Scientist: What surface does the binder cover on this class I SAM-dependent methyltransferase from Gammaproteobacteria?

Colleague: A helical face mixing charged and nonpolar side chains, plus a neighbouring strand and a tryptophan-rich tail. All structures and affinities here are computed, with no measurements behind them.

Scientist: The target sequence is MTTPHQAVARIIDTTQPQTLLVCGVLAEEAGRHWQLHNKHSHLTTLTETSLKDAFPLPEIQDLALVTDVLEHLPRAQGEILLGQLRNYGTHQIAVVVKPDHGWSFTDFIALGFRRQAELESDGEPSTLYTYNIDTYNHKRAWNNPDNWANPEMWGKAWW

The starting design, an 88-residue minibinder, is MTLEEKFEKIKKVLEKQPKEIRETLEQILFNQVEEGIEDEEEYEEFARKGLKYNFSEEQMKYMGFSDEDVERVKKILDELKDLFIKGR

Co-folded model of the target and the binder:
């Protein structure tokens, strides 16, 4: 069975991100390792204390990794984190989450994620959920990264 | 009411909406149904969460919706919400 480390490494390798956002311990380690070997990439690190003021993001992210954080964030903050990553045009989001911490399959499906894999490390299960803007909402105006780079569209594009 | 009957009522509400609104709500309410949702109760939870996560007042305020647009969306959600509040 694939480990969280292996899953995150595969996602980074497949995505080849020029902009990478990381939140949580495994994500931060993977992002730092990627940046060492990809010096032109830009790494943004979110911490639990920086989440409140992180949005709007300074740039559109090719990939966001969220690991080891949803299990202990206040529920509303986790919902805002994932929703805002989508709202600011993140191309792909990968979340690794343990069972029985208040985040269920239906939560992720309702947020537009897919259950990508079941993971295990040292007998500890977790689930990988992924979101990709091109497969979920690429035809909707407010999820189009070009529209999010244009502030005029923010209150007018949707309804 | 059966799940099929709920789908038909949802589609009737959506038919009355402008194209962009209808397509967005269809994506939220139906796009992920086959992802392992197994019964009526699980679908109702998925749908309620989808409406909450995409159209909460906090999300709409952050997105800059006018008060008028927020009220319009709330009316649509109220009509749909009655289909999902009672799981039984």
């Amino acid at each position: 069975m694939t480990t969280p480390h292996q899953a995150v490494a595969r996602i980074i390798d497949t995505t080849q991100p020029q902009t990478l956002l990381v939140c949580g311990v495994l994500a931060e380690e993977a992002g730092r390792h990627w940046q060492l070997h990809n010096k032109h990439s830009h790494l943004t690190t979110l911490t639990e204390t920086s989440l409140k003021d992180a949005f709007p993001l300074p740039e559109i992210q090719d990939l966001a990794l969220v690991t080891d954080v949803l299990e202990h964030l206040p529920r509303a903050q986790g919902e805002i984190l994932l929703g805002q990553l989508r709202n600011y045009g993140t191309h792909q989001i990968a979340v690794v989450v343990k069972p029985d911490h208040g985040w269920s399959f239906t939560d992720f499906i309702a947020l537009g994620f897919r259950r990508q894999a079941e993971l295990e490390s040292d007998g500890e299960p977790s689930t990988l959920y992924t979101y990709n803007i091109d497969t979920y909402n690429h035809k909707r105006a407010w999820n189009n990264p070009d529209n999010w780079a244009n502030p005029e569209m923010w209150g007018k594009a949707w309804w | 009411m059966t799940l099929e009957e709920k789908f038909e009522k949802i589609k009737k509400v959506l038919e009355k909406q402008p194209k962009e609104i209808r397509e967005t709500l269809e994506q939220i309410l139906f796009n992920q149904v086959e992802e392992g949702i197994e019964d009526e109760e699980e679908y109702e939870e998925f749908a309620r969460k989808g409406l909450k996560y995409n159209f909460s007042e906090e999300q709409m305020k952050y997105m800059g919706f006018s008060d008028e647009d927020v009220e319009r969306v709330k009316k649509i959600l109220d009509e749909l919400k009655d289909l999902f509040i009672k799981g039984r």

What happens with binder edits Phe46Ile, Tyr62Val and Asp69Tyr?

Colleague: Predicted affinity rises sharply, making this the current lead. Ile46, in helix 3, keeps the phenylalanine's contacts with target Ile109 and Ala110 and adds Thr106. Val62 still meets target Gln84, while Tyr69 lies against target Trp158, where aspartate only grazed the tail. Better nonpolar fit may help, but the binder also repositions, and no edit can take sole credit.

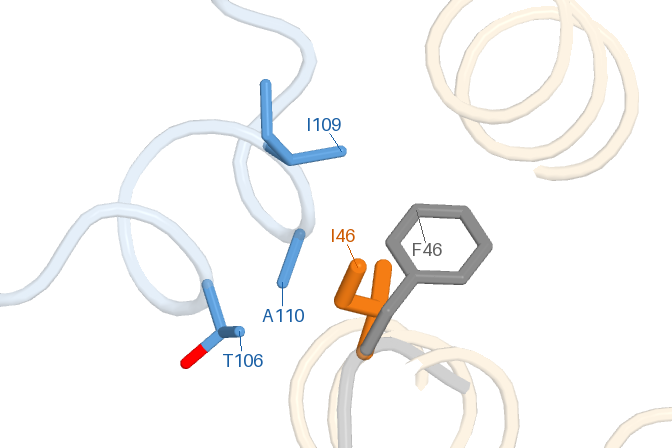
Phe46Ile beside Thr106, Ile109 and Ala110, with the old side chain gray, the new orange and target residues blue. In every panel, a dashed line is a polar contact in that particular model; the text follows the consensus of the predictions, so the two can differ.

Scientist: And Ile46Phe with Met63Gln?

Colleague: Predicted affinity is far lower. Ile46 had sat against the target helix bearing Ile109, and Met63 against target Tyr88. The variant has no reliable placement, so its contacts cannot tell us whether the restored ring or the polar glutamine is responsible.

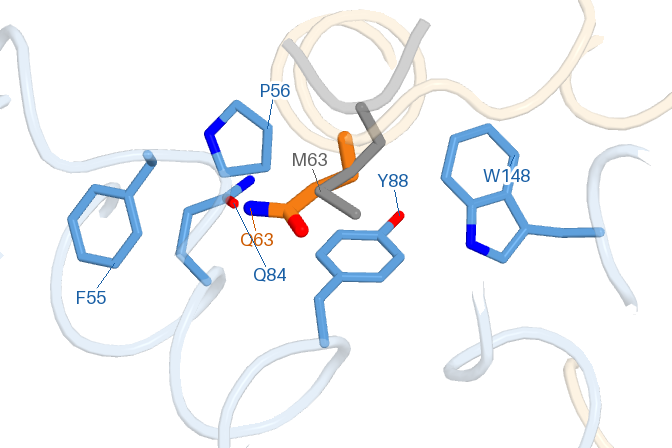
Met63Gln overlaid on the earlier pose, near target Phe55, Gln84 and Tyr88.

Scientist: What about Glu35Asn alone?

Colleague: Predicted affinity falls steeply. In helix 2, Glu35 touches target Phe105 and Ile109, hydrogen-bonds to the backbone of Arg115 and forms a salt bridge with its side chain. Asparagine retains only Ile109, and the binder moves. This site probably needs glutamate's reach, its charge, or both.

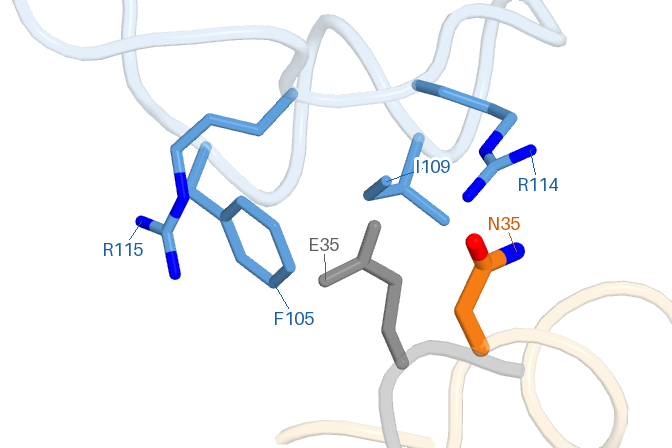
Glu35Asn with target Phe105, Ile109, Arg114 and Arg115.

Scientist: How does the design with Glu34Asp, Arg72Asn and Ile76Leu fare?

Colleague: Its predicted affinity is much lower. Asp34 keeps the charge but loses glutamate's salt bridge to target Arg114, perhaps because it is shorter. In the altered pose, Asn72 and Leu76 newly reach target Trp159 and Trp158, apparently without compensating.

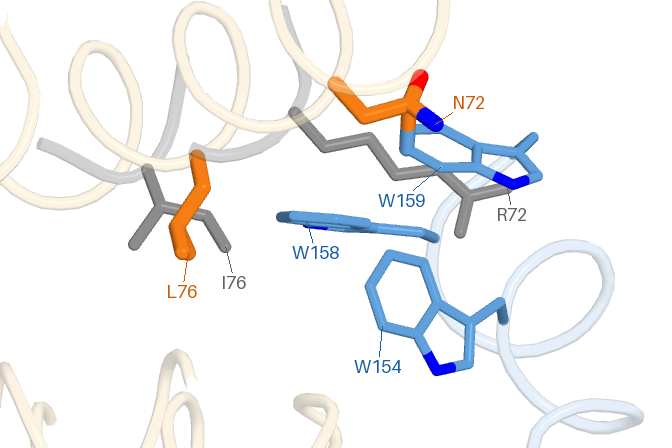
Arg72Asn and Ile76Leu near target Trp154, Trp158 and Trp159.

Scientist: What does Glu20Met do?

Colleague: Predicted affinity rises, and this becomes the current lead. Glutamate at this helix 2 position only brushed target Ala157, whereas methionine rests against Trp158. A flexible, nonpolar side chain plausibly suits that aromatic ring better than a carboxylate. Binder Tyr69 and Val73 also pick up target Trp159.

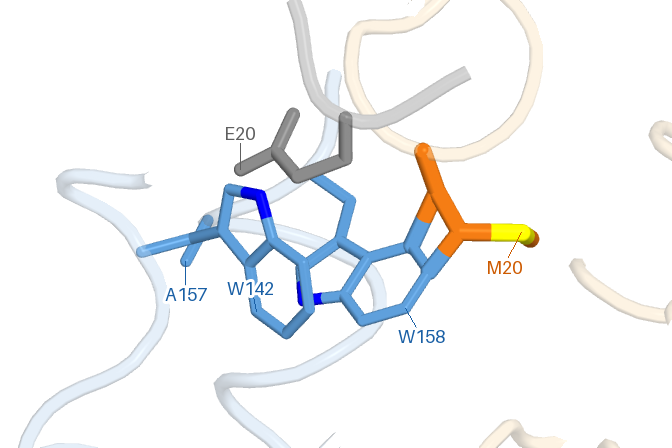
Glu20Met beside target Trp142, Ala157 and Trp158.

Scientist: Suppose we combine Pro18Ile, Glu26Ile and Tyr53Phe?

Colleague: There is a large fall in predicted affinity. Phe53 keeps tyrosine's packing but lacks the hydroxyl that bonded to target Arg75 and Asp107. Ile26 still touches target Tyr136, without glutamate's hydrogen bond, and residue 18 trades target Trp159 for Trp154 as the binder shifts. The missing polar bonds are a reasonable suspect.

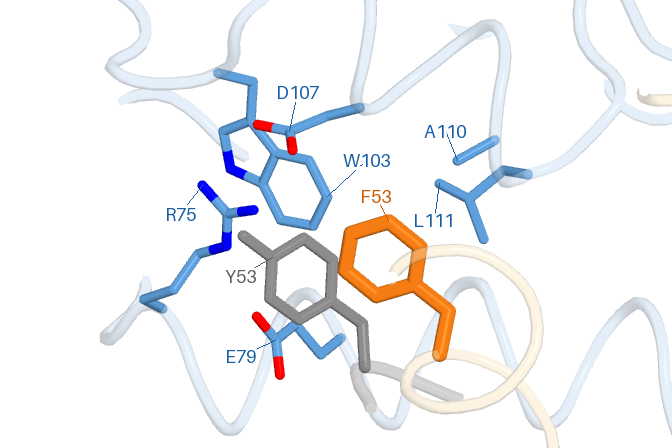
Tyr53Phe near target Arg75, Glu79 and Asp107, with the old binder overlaid on the new pose.

Scientist: And Glu26Lys together with Asn54Leu?

Colleague: Predicted affinity comes out far lower. Lys26 has no lasting contact where glutamate held target Tyr136. Leu54 nestles against target Gly83, Arg86 and Leu111, but gives up asparagine's hydrogen bonds to Arg86 and the Ala110 backbone. Added packing seems not to replace those bonds, though either edit could be responsible.

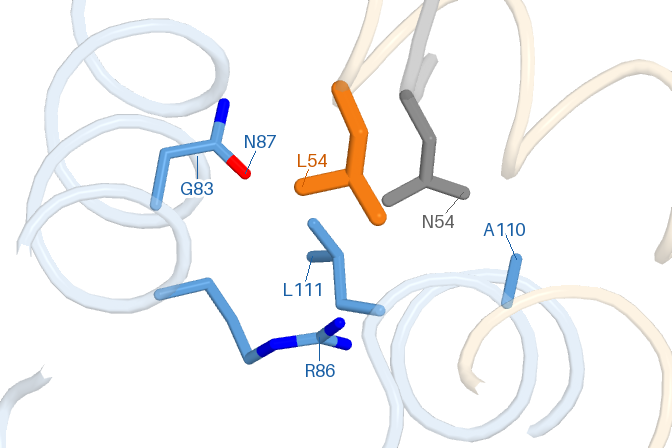
Asn54Leu among target Gly83, Arg86, Asn87, Ala110 and Leu111.

Scientist: What follows from Met20Lys, Glu26Ser and Asn31Ser?

Colleague: Predicted affinity falls a long way. Lys20 abandons target Trp158, and Ser26 leaves Tyr136 for Arg140 and Trp148 in a changed pose. Asn31 had hydrogen-bonded to the target backbone at Gly112 and Phe113; serine, perhaps too short, hardly reaches the target. These losses cannot be weighed separately.

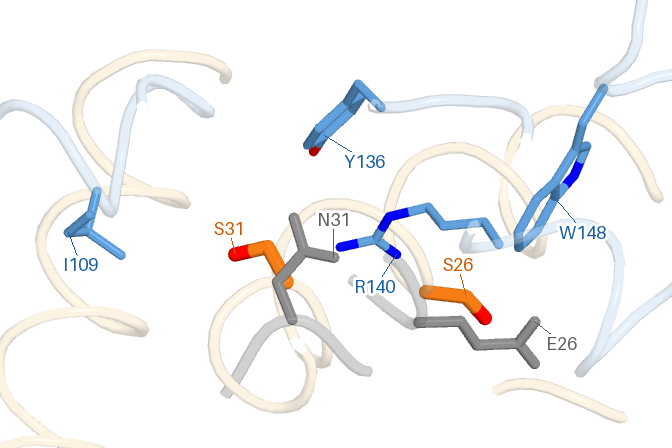
Asn31Ser and Glu26Ser near target Ile109, Tyr136, Arg140 and Trp148, with the old binder overlaid on the new pose.

Scientist: How about Glu35Lys, Lys49Gly and Arg72Met?

Colleague: This design's predicted affinity is far lower, and its position on the target is uncertain. In the current lead, Glu35 pairs with target Arg114, Lys49 pairs with Asp107 and bonds to Ser104 and Thr106, and Arg72 touches Trp159. Lys35 could repel the arginine, while glycine removes Lys49's bonding group and may loosen helix 3.

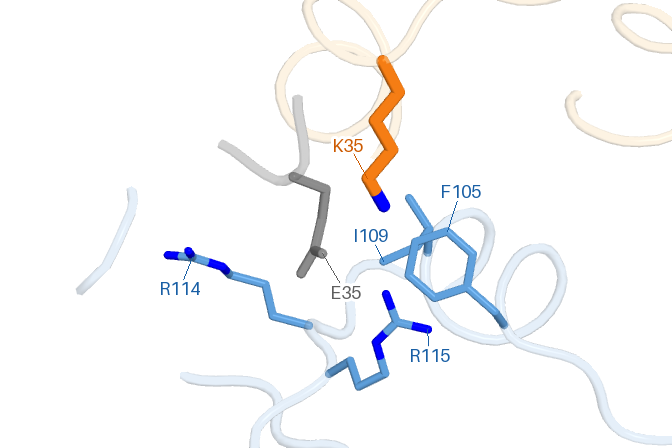
Glu35Lys overlaid on the earlier pose, beside target Phe105, Ile109, Arg114 and Arg115.

Scientist: What do Phe7Leu and Gln59Asn give?

Colleague: Much lower predicted affinity. Leu7, in helix 1, loses phenylalanine's contact with target Tyr136. In helix 4, Gln59 touched target Ile80 and hydrogen-bonded to Gln84, whereas asparagine bonds to Asn87 instead. Both replacements are smaller, so lost reach may matter at either site.

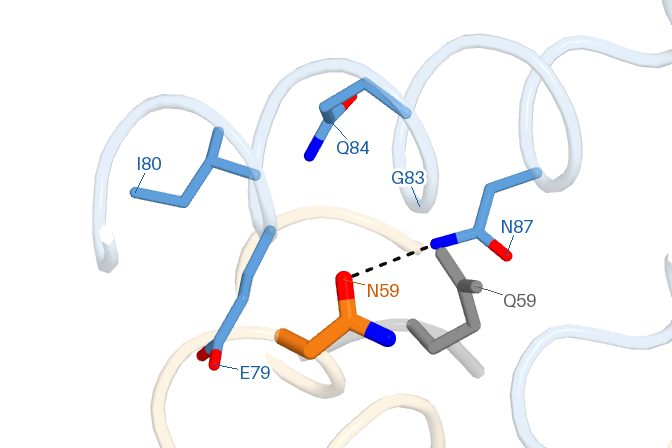
Gln59Asn near target Ile80, Gln84 and Asn87.

Scientist: And Glu23Asn by itself?

Colleague: Predicted affinity falls heavily. Glu23 forms a salt bridge with target Arg140 and a hydrogen bond with Trp142. Asparagine holds neither, and the binder moves, losing other helix 2 contacts. It may simply be too short to engage this loop.

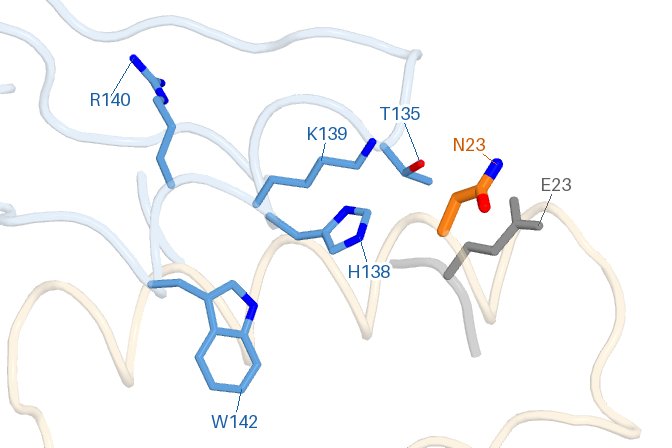
Glu23Asn near target His138, Arg140 and Trp142.

Scientist: What happens with Lys19Leu, Asn31Tyr and Glu35Lys?

Colleague: Predicted affinity is far lower, with no trustworthy arrangement of the complex. In the current lead, Lys19 contacts target Trp158, Asn31 bonds to the backbone at Gly112 and Phe113, and Glu35 pairs with Arg114. Tyrosine might crowd that backbone and lysine might repel the arginine, but both ideas are conjecture.

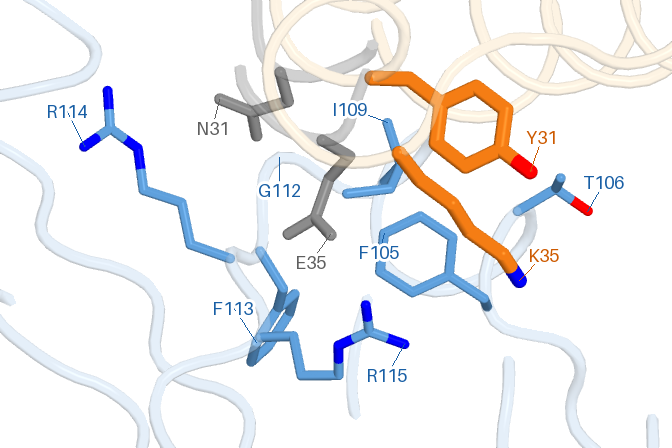
Asn31Tyr and Glu35Lys near target Ile109, Gly112, Phe113 and Arg114.

Scientist: And with Lys49Tyr, Gln59Arg and Arg72Met?

Colleague: Predicted affinity falls drastically. Tyrosine cannot reproduce Lys49's salt bridge to target Asp107, and the other edits alter the residues that met target Gln84 and Trp159. No dependable pose emerges, so the cause stays open.

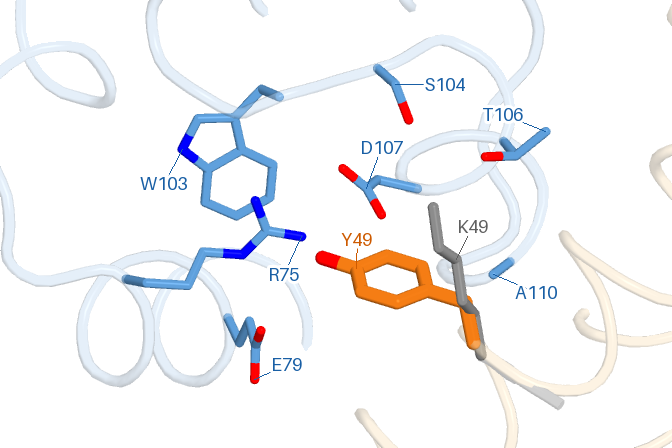
Lys49Tyr overlaid on the earlier pose, near target Ser104, Thr106 and Asp107.

Scientist: Where do Ile28Thr and Met63Tyr leave us?

Colleague: With lower predicted affinity, though the fall is more moderate. The binder resettles, and residue 28 leaves target Ala110 for Trp159. Tyr63 keeps methionine's contact with target Trp154 and adds Gly155, but loses Asn87 and Trp158. A rigid ring may fit less readily here, or threonine may suit the nonpolar Ala110 less well.

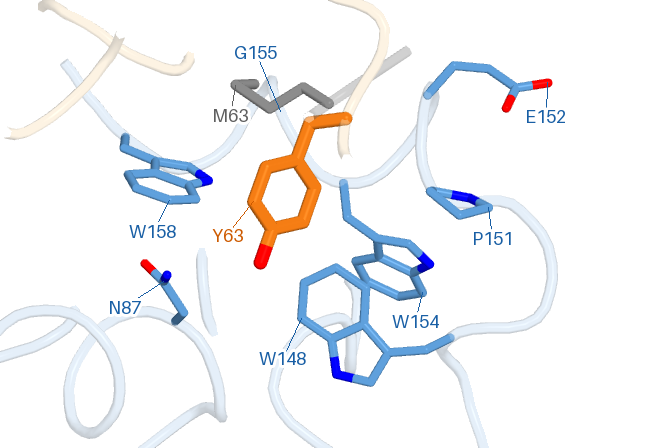
Met63Tyr near target Asn87, Trp154, Gly155 and Trp158, with the old binder overlaid on the new pose.

Scientist: What about Glu23Trp with Gln27Leu?

Colleague: Predicted affinity is higher, so this becomes the current lead. Trp23 replaces glutamate's polar bonds with packing against the same target residues, Arg140 and Trp142. Leu27 keeps glutamine's contact with target Tyr131 and adds Gly112. Considering Glu23Asn too, position 23 may need reach more than charge, although Leu27 could account for the gain.

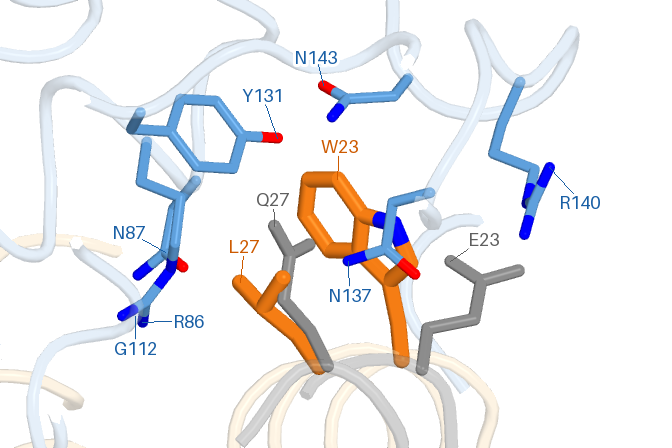
Gln27Leu and Glu23Trp near target Gly112, Tyr131 and Arg140.

Scientist: Which design is best overall?

Colleague: That one, carrying Glu20Met, Glu23Trp, Gln27Leu, Phe46Ile, Tyr62Val and Asp69Tyr. Its predicted affinity is far higher than the starting design's, and its interface is modelled with confidence.

Its sequence is MTLEEKFEKIKKVLEKQPKMIRWTLELILFNQVEEGIEDEEEYEEIARKGLKYNFSEEQMKVMGFSDEYVERVKKILDELKDLFIKGR

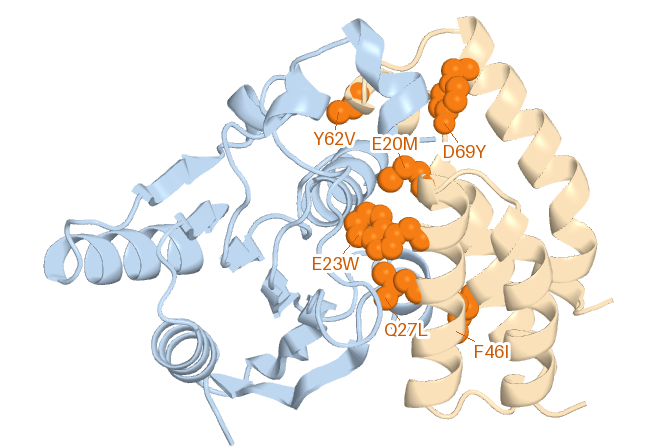
The final complex, with the target pale blue, the binder pale orange and side chains that differ from the start as orange spheres.

Scientist: So what does this target want from a binder?

Colleague: The predictions favor nonpolar packing around a set of well-placed polar groups. Binder Met20, Met63 and Tyr69 cover the target's tail tryptophans, Ile46 meets Ile109 and Ala110, Leu27 meets Tyr131, and a long side chain at 23 reaches Arg140 and Trp142.

Among polar residues, they favor binder Glu35 by target Arg114 and Arg115, Lys49 and Tyr53 by Asp107, Asn31 and Asn54 against exposed backbone, Glu26 by Tyr136, and Gln59 by Gln84. The evidence is clearest for positions 20, 23 and 35, each changed alone; the rest comes from combined edits. The changes to avoid are shortening side chains that reach polar partners, removing their hydrogen-bonding groups, placing positive charge opposite Arg114, and putting charge at position 20 beside Trp158.